A binder at this site on the cell division protein SepF, from Acholeplasmataceae, has to cover nonpolar side chains on a helical surface while accommodating the charged and polar groups around them. Burying the former is generally favorable, whereas stripping water from the latter is costly unless they find new partners.

The target sequence is: MGFFSKSKQQTTRELPNYQKESITNSFERIIFEHITTDEDEYIMTLAQELLSGNPLVLNFEEQSPDSANKIMAFLSGVIFAVEGQIVQISQKVFLFAREQDFKDGTLKQFIDEYKE

The starting design, a helical minibinder of 73 residues, is: SRKEMVEEAKKEIKELIKEVEEDEDKDEELLPFLQELLKLIEENEDNENVIRALAGPIGFAANHFRRKKRKRQ

Structure prediction before any mutation:
């Protein structure tokens, strides 16, 4: 009874070999980071998480302008390549996400609630 | 030209990937990142703005690899 209702593949359509690996929404995949370093390895890890479908909410309040610009310039190139968006949600806090990660509406809802 | 810019970007990233693969200390963050950059270049060969935008990330990765090698010496 209840468990048949929980199977989206049985209730909506049959997908032979296609499986969505996760049914988590984009808000649930957000990685929140208070930036404390501009080390190269850290910056590249942020890009890899973004490209894997983990939106980033990055707080730059403890970064110098030069360090923040280094990280922002790098991520801007990556975001442009995947047609994503960078949304300033407060003075020093930015959300980064791929185009496809905006499609379920949960990031927009988060942005609207955050700016309140 | 666009074709020259694209071929230079591909050459640069492929040479860097080869150098990283031949390095004993395979960087767990660097190699997957470089492979993703190459994929983006190959998927966007007709969009010079994308290729131009990726020049920064490619240069960042190259500088990172060079600095890491110097620290190990």
């Amino acid at each position: 009874m209840g468990f048949f209702s929980k199977s989206k593949q049985q209730t909506t359509r049959e997908l032979p070999n296609y499986q969505k690996e996760s049914i988590t929404n984009s808000f649930e995949r957000i990685i929140f980071e208070h930036i404390t370093t501009d080390e190269d390895e850290y910056i590249m890890t942020l890009a890899q998480e973004l490209l894997s479908g983990n939106p980033l909410v990055l707080n730059f309040e403890e970064q110098s302008p030069d360090s923040a610009n280094k990280i922002m310039a790098f991520l801007s190139g990556v975001i442009f390549a995947v047609e994503g968006q960078i949304v300033q949600i407060s003075q020093k806090v930015f959300l980064f996400a791929r185009e496809q990660d905006f499609k379920d509406g949960t990031l927009k809802q988060f942005i609207d609630e955050y700016k309140e | 030209s666009r074709k020259e810019m694209v071929e230079e970007a591909k050459k640069e990233i492929k040479e860097l990937i080869k150098e990283v693969e031949e390095d004993e200390d395979k960087d767990e963050e660097l190699l997957p990142f470089l492979q993703e950059l190459l994929k983006l270049i190959e998927e966007n060969e007709d969009n010079e703005n994308v290729i131009r935008a990726l020049a920064g990330p490619i240069g960042f990765a190259a500088n990172h690899f060079r600095r890491k090698k110097r620290k190990r010496q």

All structures and outcomes here come from computer predictions of the complex, and none is measured. Each mutant is made from the running best and compared with it. At first that is the starting design, which has no reliable placement on SepF and so no contacts to describe.

The first mutant has tryptophan in place of Leu40 in the binder's second helix and phenylalanine in place of Val50 in its third. The pair is predicted to impair binding. The placement remains uncertain, so contacts cannot explain the result.

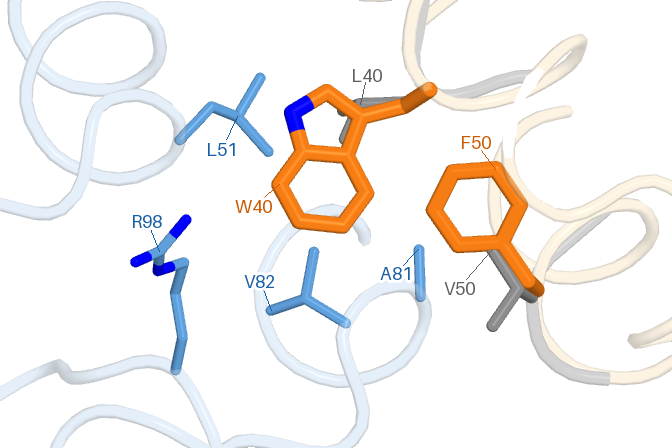
Tryptophan in place of Leu40 and phenylalanine in place of Val50, with the old binder laid onto the new pose, old side chains gray, new ones orange, and target Leu51, Ala81, Val82 and Arg98 blue. Throughout, dashed lines are the polar contacts of just the one model drawn; the text follows the consensus of the predictions, so the two can differ.

Leucine in place of Pro57 exchanges a rigid ring in the binder's third helix for a longer, branched side chain. This mutant comes out behind in the prediction, still without a dependable pose. Leucine usually suits a helix better than proline, but that is apparently not enough here.

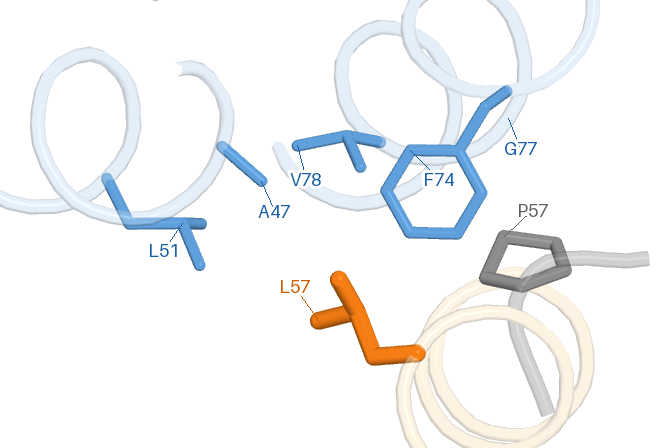
Leucine in place of Pro57, with target Ala47, Leu51, Phe74, Gly77 and Val78.

Isoleucine in place of Leu30, in the binder's second helix, is paired with lysine in place of Pro57. The mutant underperforms in silico. Its position on SepF is unresolved, and the two effects cannot be separated.

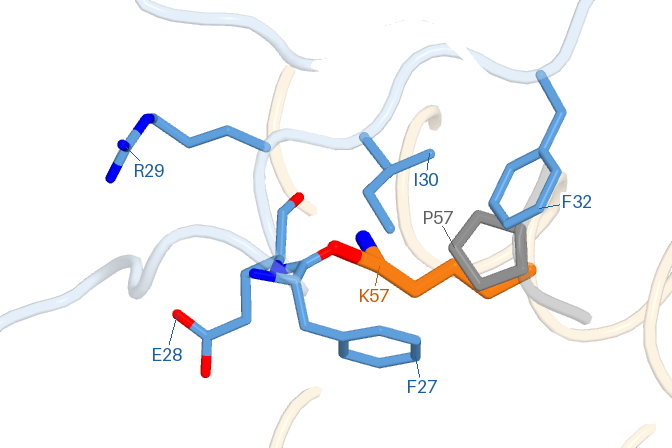
Lysine in place of Pro57, with the old binder laid onto the new pose and target Phe27, Glu28, Arg29, Ile30 and Phe32 drawn.

Leucine in place of Glu29 removes a negative charge from the binder's second helix. The modelled interaction gets stronger, and this becomes the running best. The binder now has a defined pose, with Leu29 against target Glu41 and Met44. Leucine probably helps by covering the methionine and by removing an acid that would repel target Glu41.

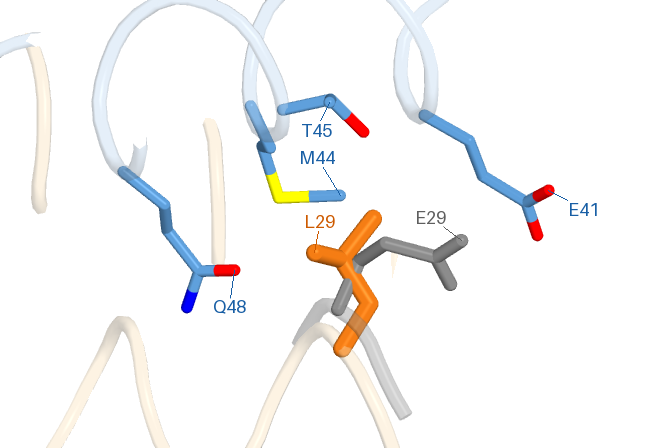
Leucine in place of Glu29, with target Glu41, Met44, Thr45 and Gln48.

The next mutant has glutamate in place of Asp27, glutamine in place of Glu36, proline in place of Asn49 and leucine in place of Val50. In the binder, loop residue Asp27 has no lasting contact, Glu36 meets target Leu51, Asn49 meets target Phe80, and Val50 covers target Phe80 and Ala81. The combination comes out behind in the prediction and loses its defined pose. Proline may disturb the start of the third helix, though any of the mutations could contribute.

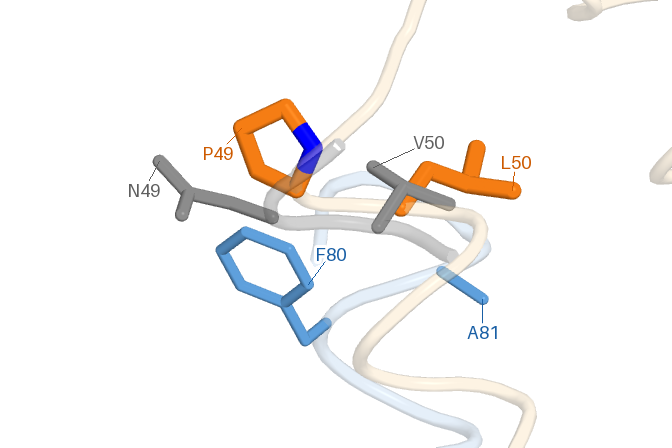
Leucine in place of Val50 and proline in place of Asn49, with target Phe80 and Ala81.

Another combines leucine in place of Phe33, serine in place of Ala53, leucine in place of Arg67 and arginine in place of Lys68. Binder Phe33, in the second helix, lies against target Met44, Ala47, Gln48 and Phe74. In the third helix, Ala53 meets target Phe80, Arg67 forms a salt bridge with target Asp40, and Lys68 grazes target Glu41. Predicted binding is about the same, and nothing is kept. Leu33 reaches only target Met44 and positions 67 and 68 disengage, while Ser53 stays against target Phe80 and hydrogen-bonds to the backbone of target Gly77. Gains and losses may cancel.

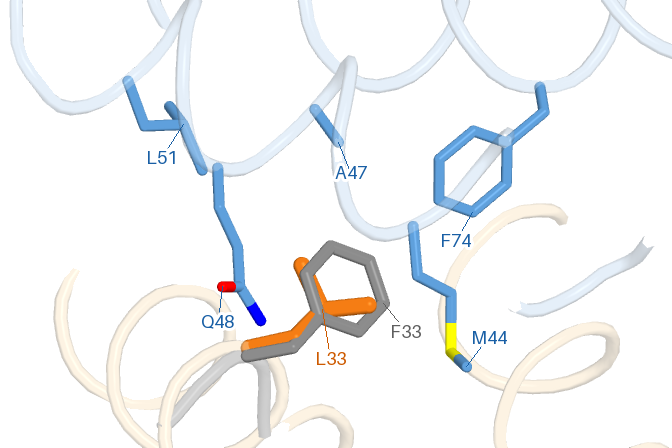
Leucine in place of Phe33, with target Met44, Ala47, Gln48, Leu51 and Phe74.

Valine in place of Leu40 shortens a binder side chain that rests on target Val82. The mutant comes out level in the prediction and is not adopted. Val40 only brushes target Leu51 and Ala81. Binder Phe33 gains target Leu51 and binder Ala53 gains target Gly77, while binder Leu29 loses target Met44, suggesting that the interface resettles without net benefit.

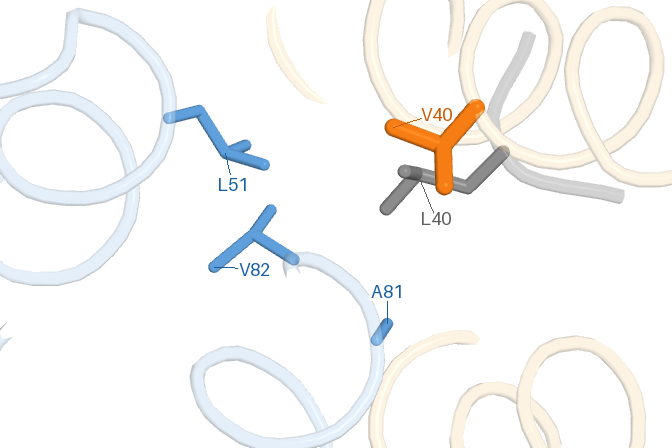
Valine in place of Leu40, with target Leu51, Ala81 and Val82.

Methionine in place of Leu29 comes with glutamine in place of Asn44, isoleucine in place of Val50 and glycine in place of Ala53. Beforehand, binder Leu29 touches target Glu41 and Met44, loop residue Asn44 grazes target Ala81, Val50 covers target Phe80 and Ala81, and Ala53 meets target Phe80. The modelled interaction hardly changes, so the running best stands. Met29 lies on target Thr45, Gln44 has no stable partner, Ile50 keeps only target Ala81, and Gly53 skims target Gly77, Val78, Phe80 and Ala81. A new salt bridge from binder Lys68 to target Glu41 may offset the looser packing.

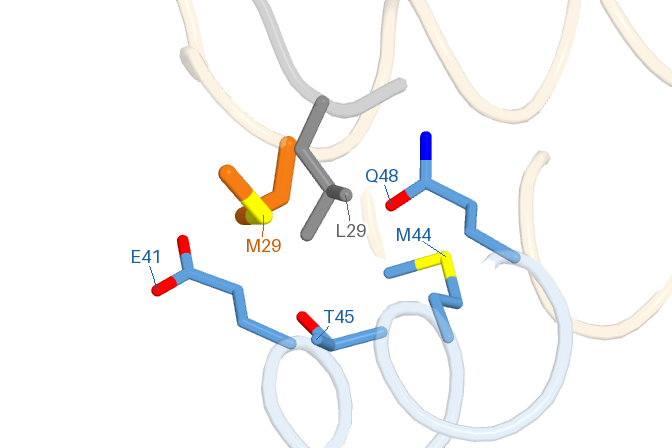
Methionine in place of Leu29, with target Glu41, Met44, Thr45 and Gln48.

Alanine in place of Asn49 trims a residue that touches target Phe80 from the start of the binder's third helix. The mutation is predicted to improve binding and is carried forward. Ala49 touches the same ring, so the contacts alone do not explain the gain. Alanine's greater preference for a helix is a plausible cause.

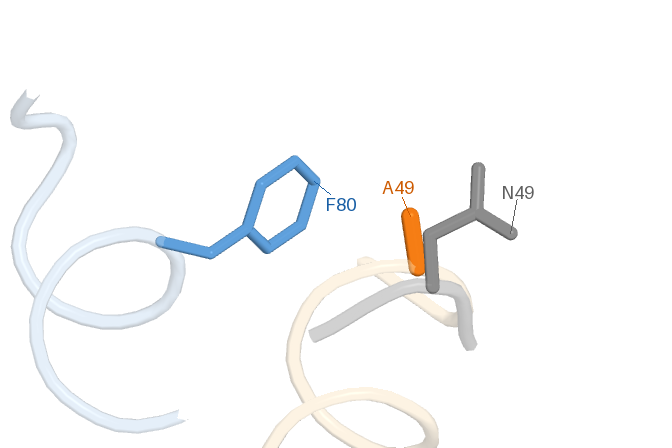
Alanine in place of Asn49, with target Phe80.

Leucine in place of Pro57 is now made in a binder whose proline sits against target Phe74, Gly77 and Val78. The modelled interaction gets much weaker, and the placement becomes unreliable. Glycine has no side chain, so target Gly77 probably leaves a shallow hollow that fits a compact ring better than a leucine.

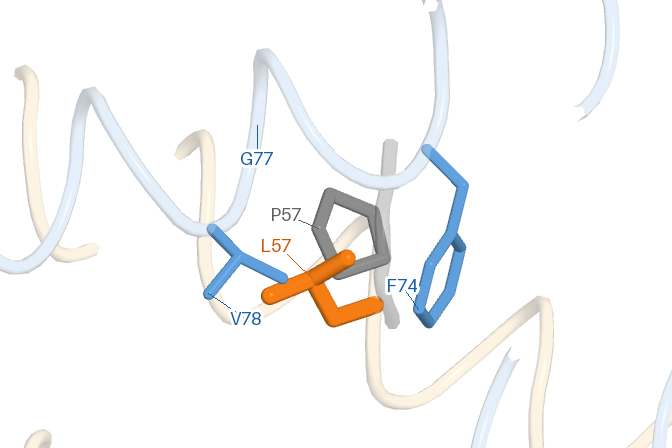
Leucine in place of Pro57, with target Phe74, Gly77 and Val78.

Lysine in place of Glu22 is paired with leucine in place of Phe33. Glu22, in the binder's first helix, has no persistent contact, while Phe33 lies against target Met44, Ala47 and Phe74. This mutant outperforms the running best by a wide margin in silico, and both mutations are kept. Leu33 touches target Met44 and Phe74, binder Leu30 now reaches that methionine too, and Lys22 has no steady partner. The smaller leucine may let the second helix settle closer, and lysine may suit the site's acids at a distance. Neither can take sole credit, especially as Leu33 also appears in an earlier combination that changes little.

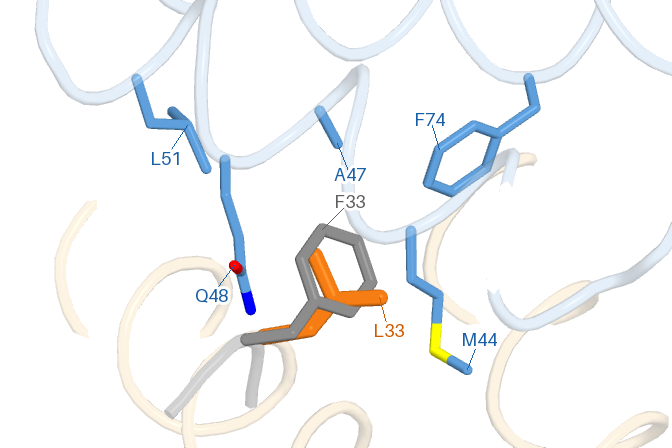
Leucine in place of Phe33, with target Met44, Ala47, Gln48, Leu51 and Phe74.

Lysine in place of Val50 puts a charge where the binder covers target Phe80 and Ala81. It is predicted to impair binding. Lys50 keeps target Ala81 and forms a salt bridge with target Glu83, but leaves the phenylalanine. Binder Leu29 also loses target Thr45, and binder Leu30 loses target Met44. An ion pair at the edge of the site apparently does not repay the lost packing.

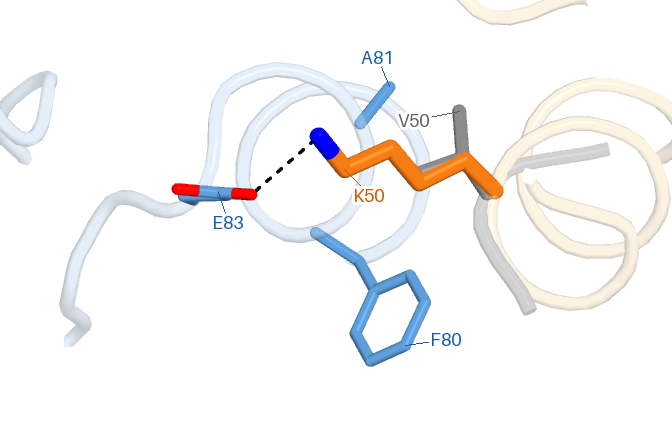
Lysine in place of Val50, with target Phe80, Ala81 and Glu83.

Leucine in place of Pro57 recurs in the updated binder, where the ring still contacts target Phe74, Gly77 and Val78. The mutant falls far behind in the prediction and has no settled pose. The mutations at binder positions 22 and 33 do not seem to make room for it.

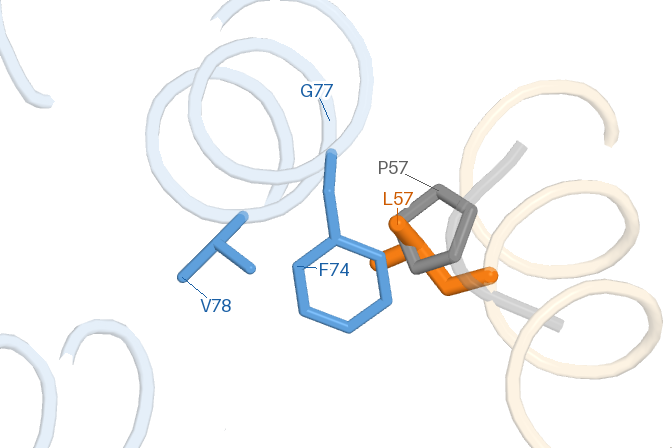
Leucine in place of Pro57, with target Phe74, Gly77 and Val78.

The next mutant carries glutamate in place of Lys18, glutamate in place of Asp25, alanine in place of Pro57 and tyrosine in place of His64. Binder Lys18, in the first helix, and Asp25, in a loop, have no regular partners on SepF. Pro57 occupies the patch around target Gly77, and His64, further along the third helix, touches target Met44 and hydrogen-bonds to target Asp40. Predicted binding is greatly impaired, and no trustworthy pose remains. Losing the proline ring is a reasonable suspect, although this mutant does not isolate it.

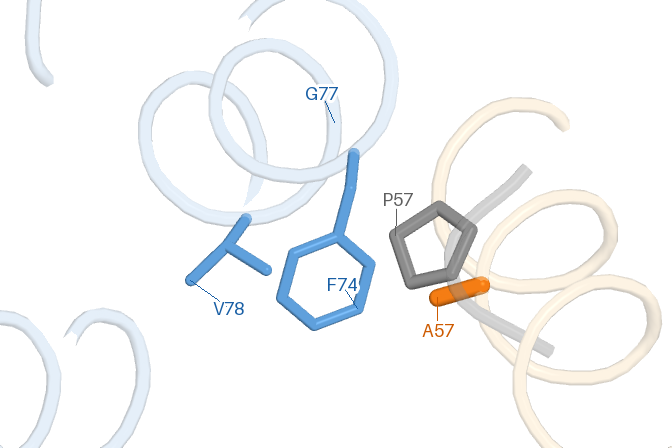
Alanine in place of Pro57, with the mutant laid onto the earlier design's pose and target Phe74, Gly77 and Val78 drawn.

Lysine in place of Glu28 is combined with asparagine in place of Leu30, phenylalanine in place of Ala49 and lysine in place of Arg67. Binder Glu28 has no lasting contact, Leu30 touches target Met44, and Ala49 touches target Phe80. Arg67 pairs with target Asp40 while lying near the like charge of target Lys70. The mutant underperforms badly in silico and cannot be placed with confidence. A polar amide beside the methionine or crowding at the target's phenylalanine could each be responsible.

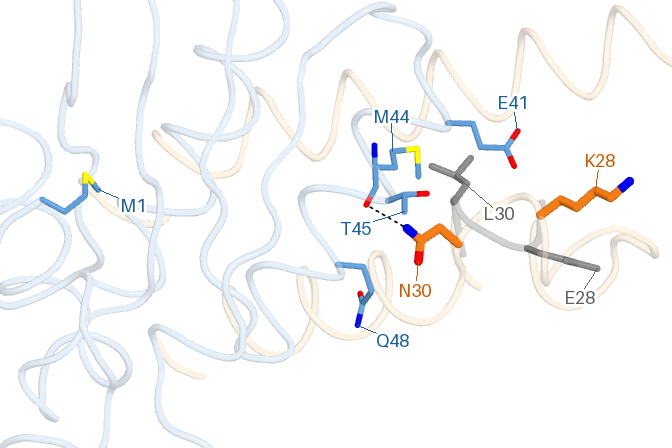
Asparagine in place of Leu30 and lysine in place of Glu28, with target Met1, Glu41, Met44, Thr45 and Gln48.

Serine in place of Pro57 offers a small polar side chain where the binder's ring meets target Phe74, Gly77 and Val78. The modelled interaction weakens sharply, and the pose becomes uncertain. Since both serine and leucine do poorly, excess bulk cannot be the whole explanation. Proline probably supplies a nonpolar surface of the fitting size, and may also bend the helix usefully.

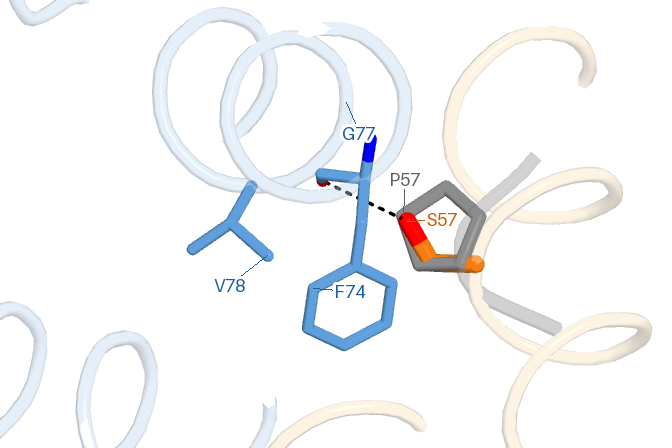
Serine in place of Pro57, with target Phe74, Gly77 and Val78.

Glutamate in place of Ala49 adds length and charge to a binder residue touching target Phe80. The prediction is essentially unchanged, and alanine stays. Glu49 keeps the contact, perhaps through its methylene groups. Like alanine, it favors helices more than asparagine does, which fits a structural role for this position.

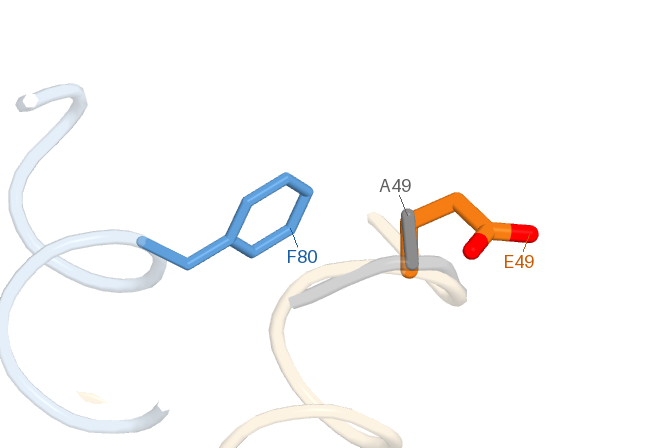
Glutamate in place of Ala49, with target Phe80.

Aspartate in place of Glu28 accompanies leucine in place of Ala53. Binder Glu28 has no stable partner, whereas Ala53 lies against target Phe80. The pair comes out far behind in the prediction, with no dependable placement. Serine and glycine are tolerated at position 53 in other combinations, so leucine may be wedging the helices apart, though its effect is not isolated.

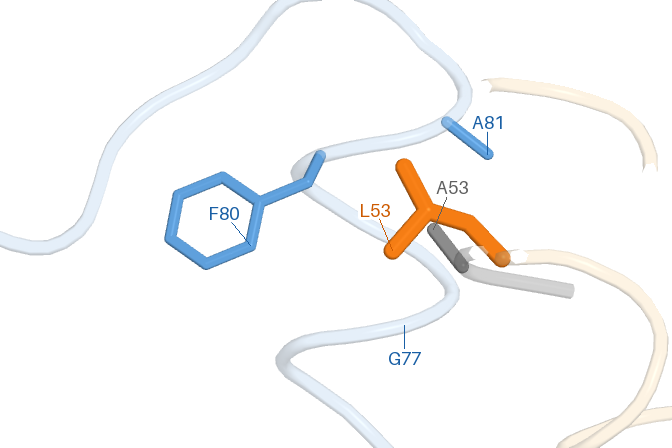
Leucine in place of Ala53, with target Gly77, Phe80 and Ala81.

Another mutant has asparagine in place of Pro32, lysine in place of Val50, leucine in place of Ala61 and tyrosine in place of His64. Binder Pro32, in the second helix, grazes target Gln48. In the third helix, Val50 covers target Phe80 and Ala81, Ala61 has no steady contact, and His64 touches target Asp40 and Met44, hydrogen-bonding to the former. The combination is predicted to improve binding and becomes the running best.

Binder Leu61 now reaches target Met44 and Phe74, and Tyr64 lies across target Asp40, Glu41 and Met44, with a hydrogen bond to the glutamate. Lys50 pairs with target Glu83, this time retaining both target Phe80 and Ala81, while Asn32 still only brushes target Gln48. Binder Leu33 gains target Ala47 and Gln48, and binder Leu29 trades target Glu41 for Gln48. Fuller burial of the methionine is a likely source of the gain, but no mutation can be singled out: Lys50 underperforms alone, and Tyr64 also occurs in a mutant that falls far behind.

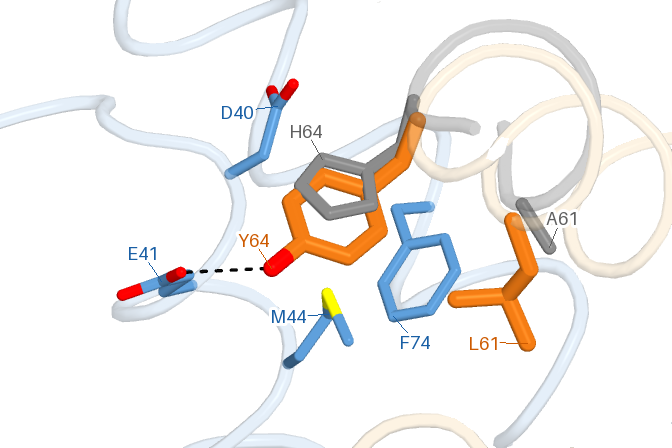
Tyrosine in place of His64 and leucine in place of Ala61, with target Asp40, Glu41, Met44 and Phe74.

This is the best design overall, far ahead of the start in the prediction and with a confidently modelled interface. It carries Lys22, Leu29, Asn32, Leu33, Ala49, Lys50, Leu61 and Tyr64.

Its sequence is: SRKEMVEEAKKEIKELIKEVEKDEDKDELLLNLLQELLKLIEENEDNEAKIRALAGPIGFLANYFRRKKRKRQ

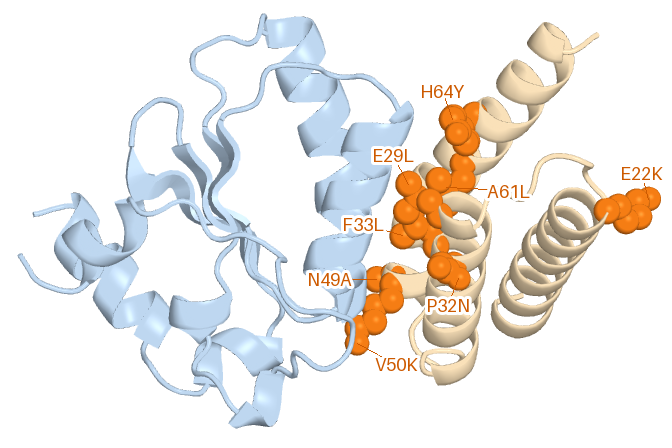
The whole final complex, with the target pale blue, the binder pale orange and the side chains that differ from the start as orange spheres.

The predictions favor a binder that presents two helices to SepF and matches side-chain size to the surface beneath. Around target Met44 they favor aliphatic residues, here leucines at binder positions 29, 30, 33 and 61, with binder Phe60 and Leu61 covering target Phe74. Along the target stretch from Gly77 to Ala81 they favor compact residues: proline at binder position 57 above all, a small side chain at 53, and a good helix former such as alanine or glutamate at 49. Binder Leu54 and Leu40 extend the nonpolar contact to target Ala81 and Val82.

Polar partners sit at the rim of the modelled interface, where binder Arg67 meets target Asp40, Tyr64 meets target Glu41 and Lys50 meets target Glu83, though none is shown to help by itself. The predictions argue against replacing binder Pro57, leaving an acid at position 29, or gaining a salt bridge at the expense of nonpolar packing. More tentatively, since the evidence comes from combined mutations, they also disfavor a polar residue at binder position 30, proline or a large aromatic at 49, and bulk at 53.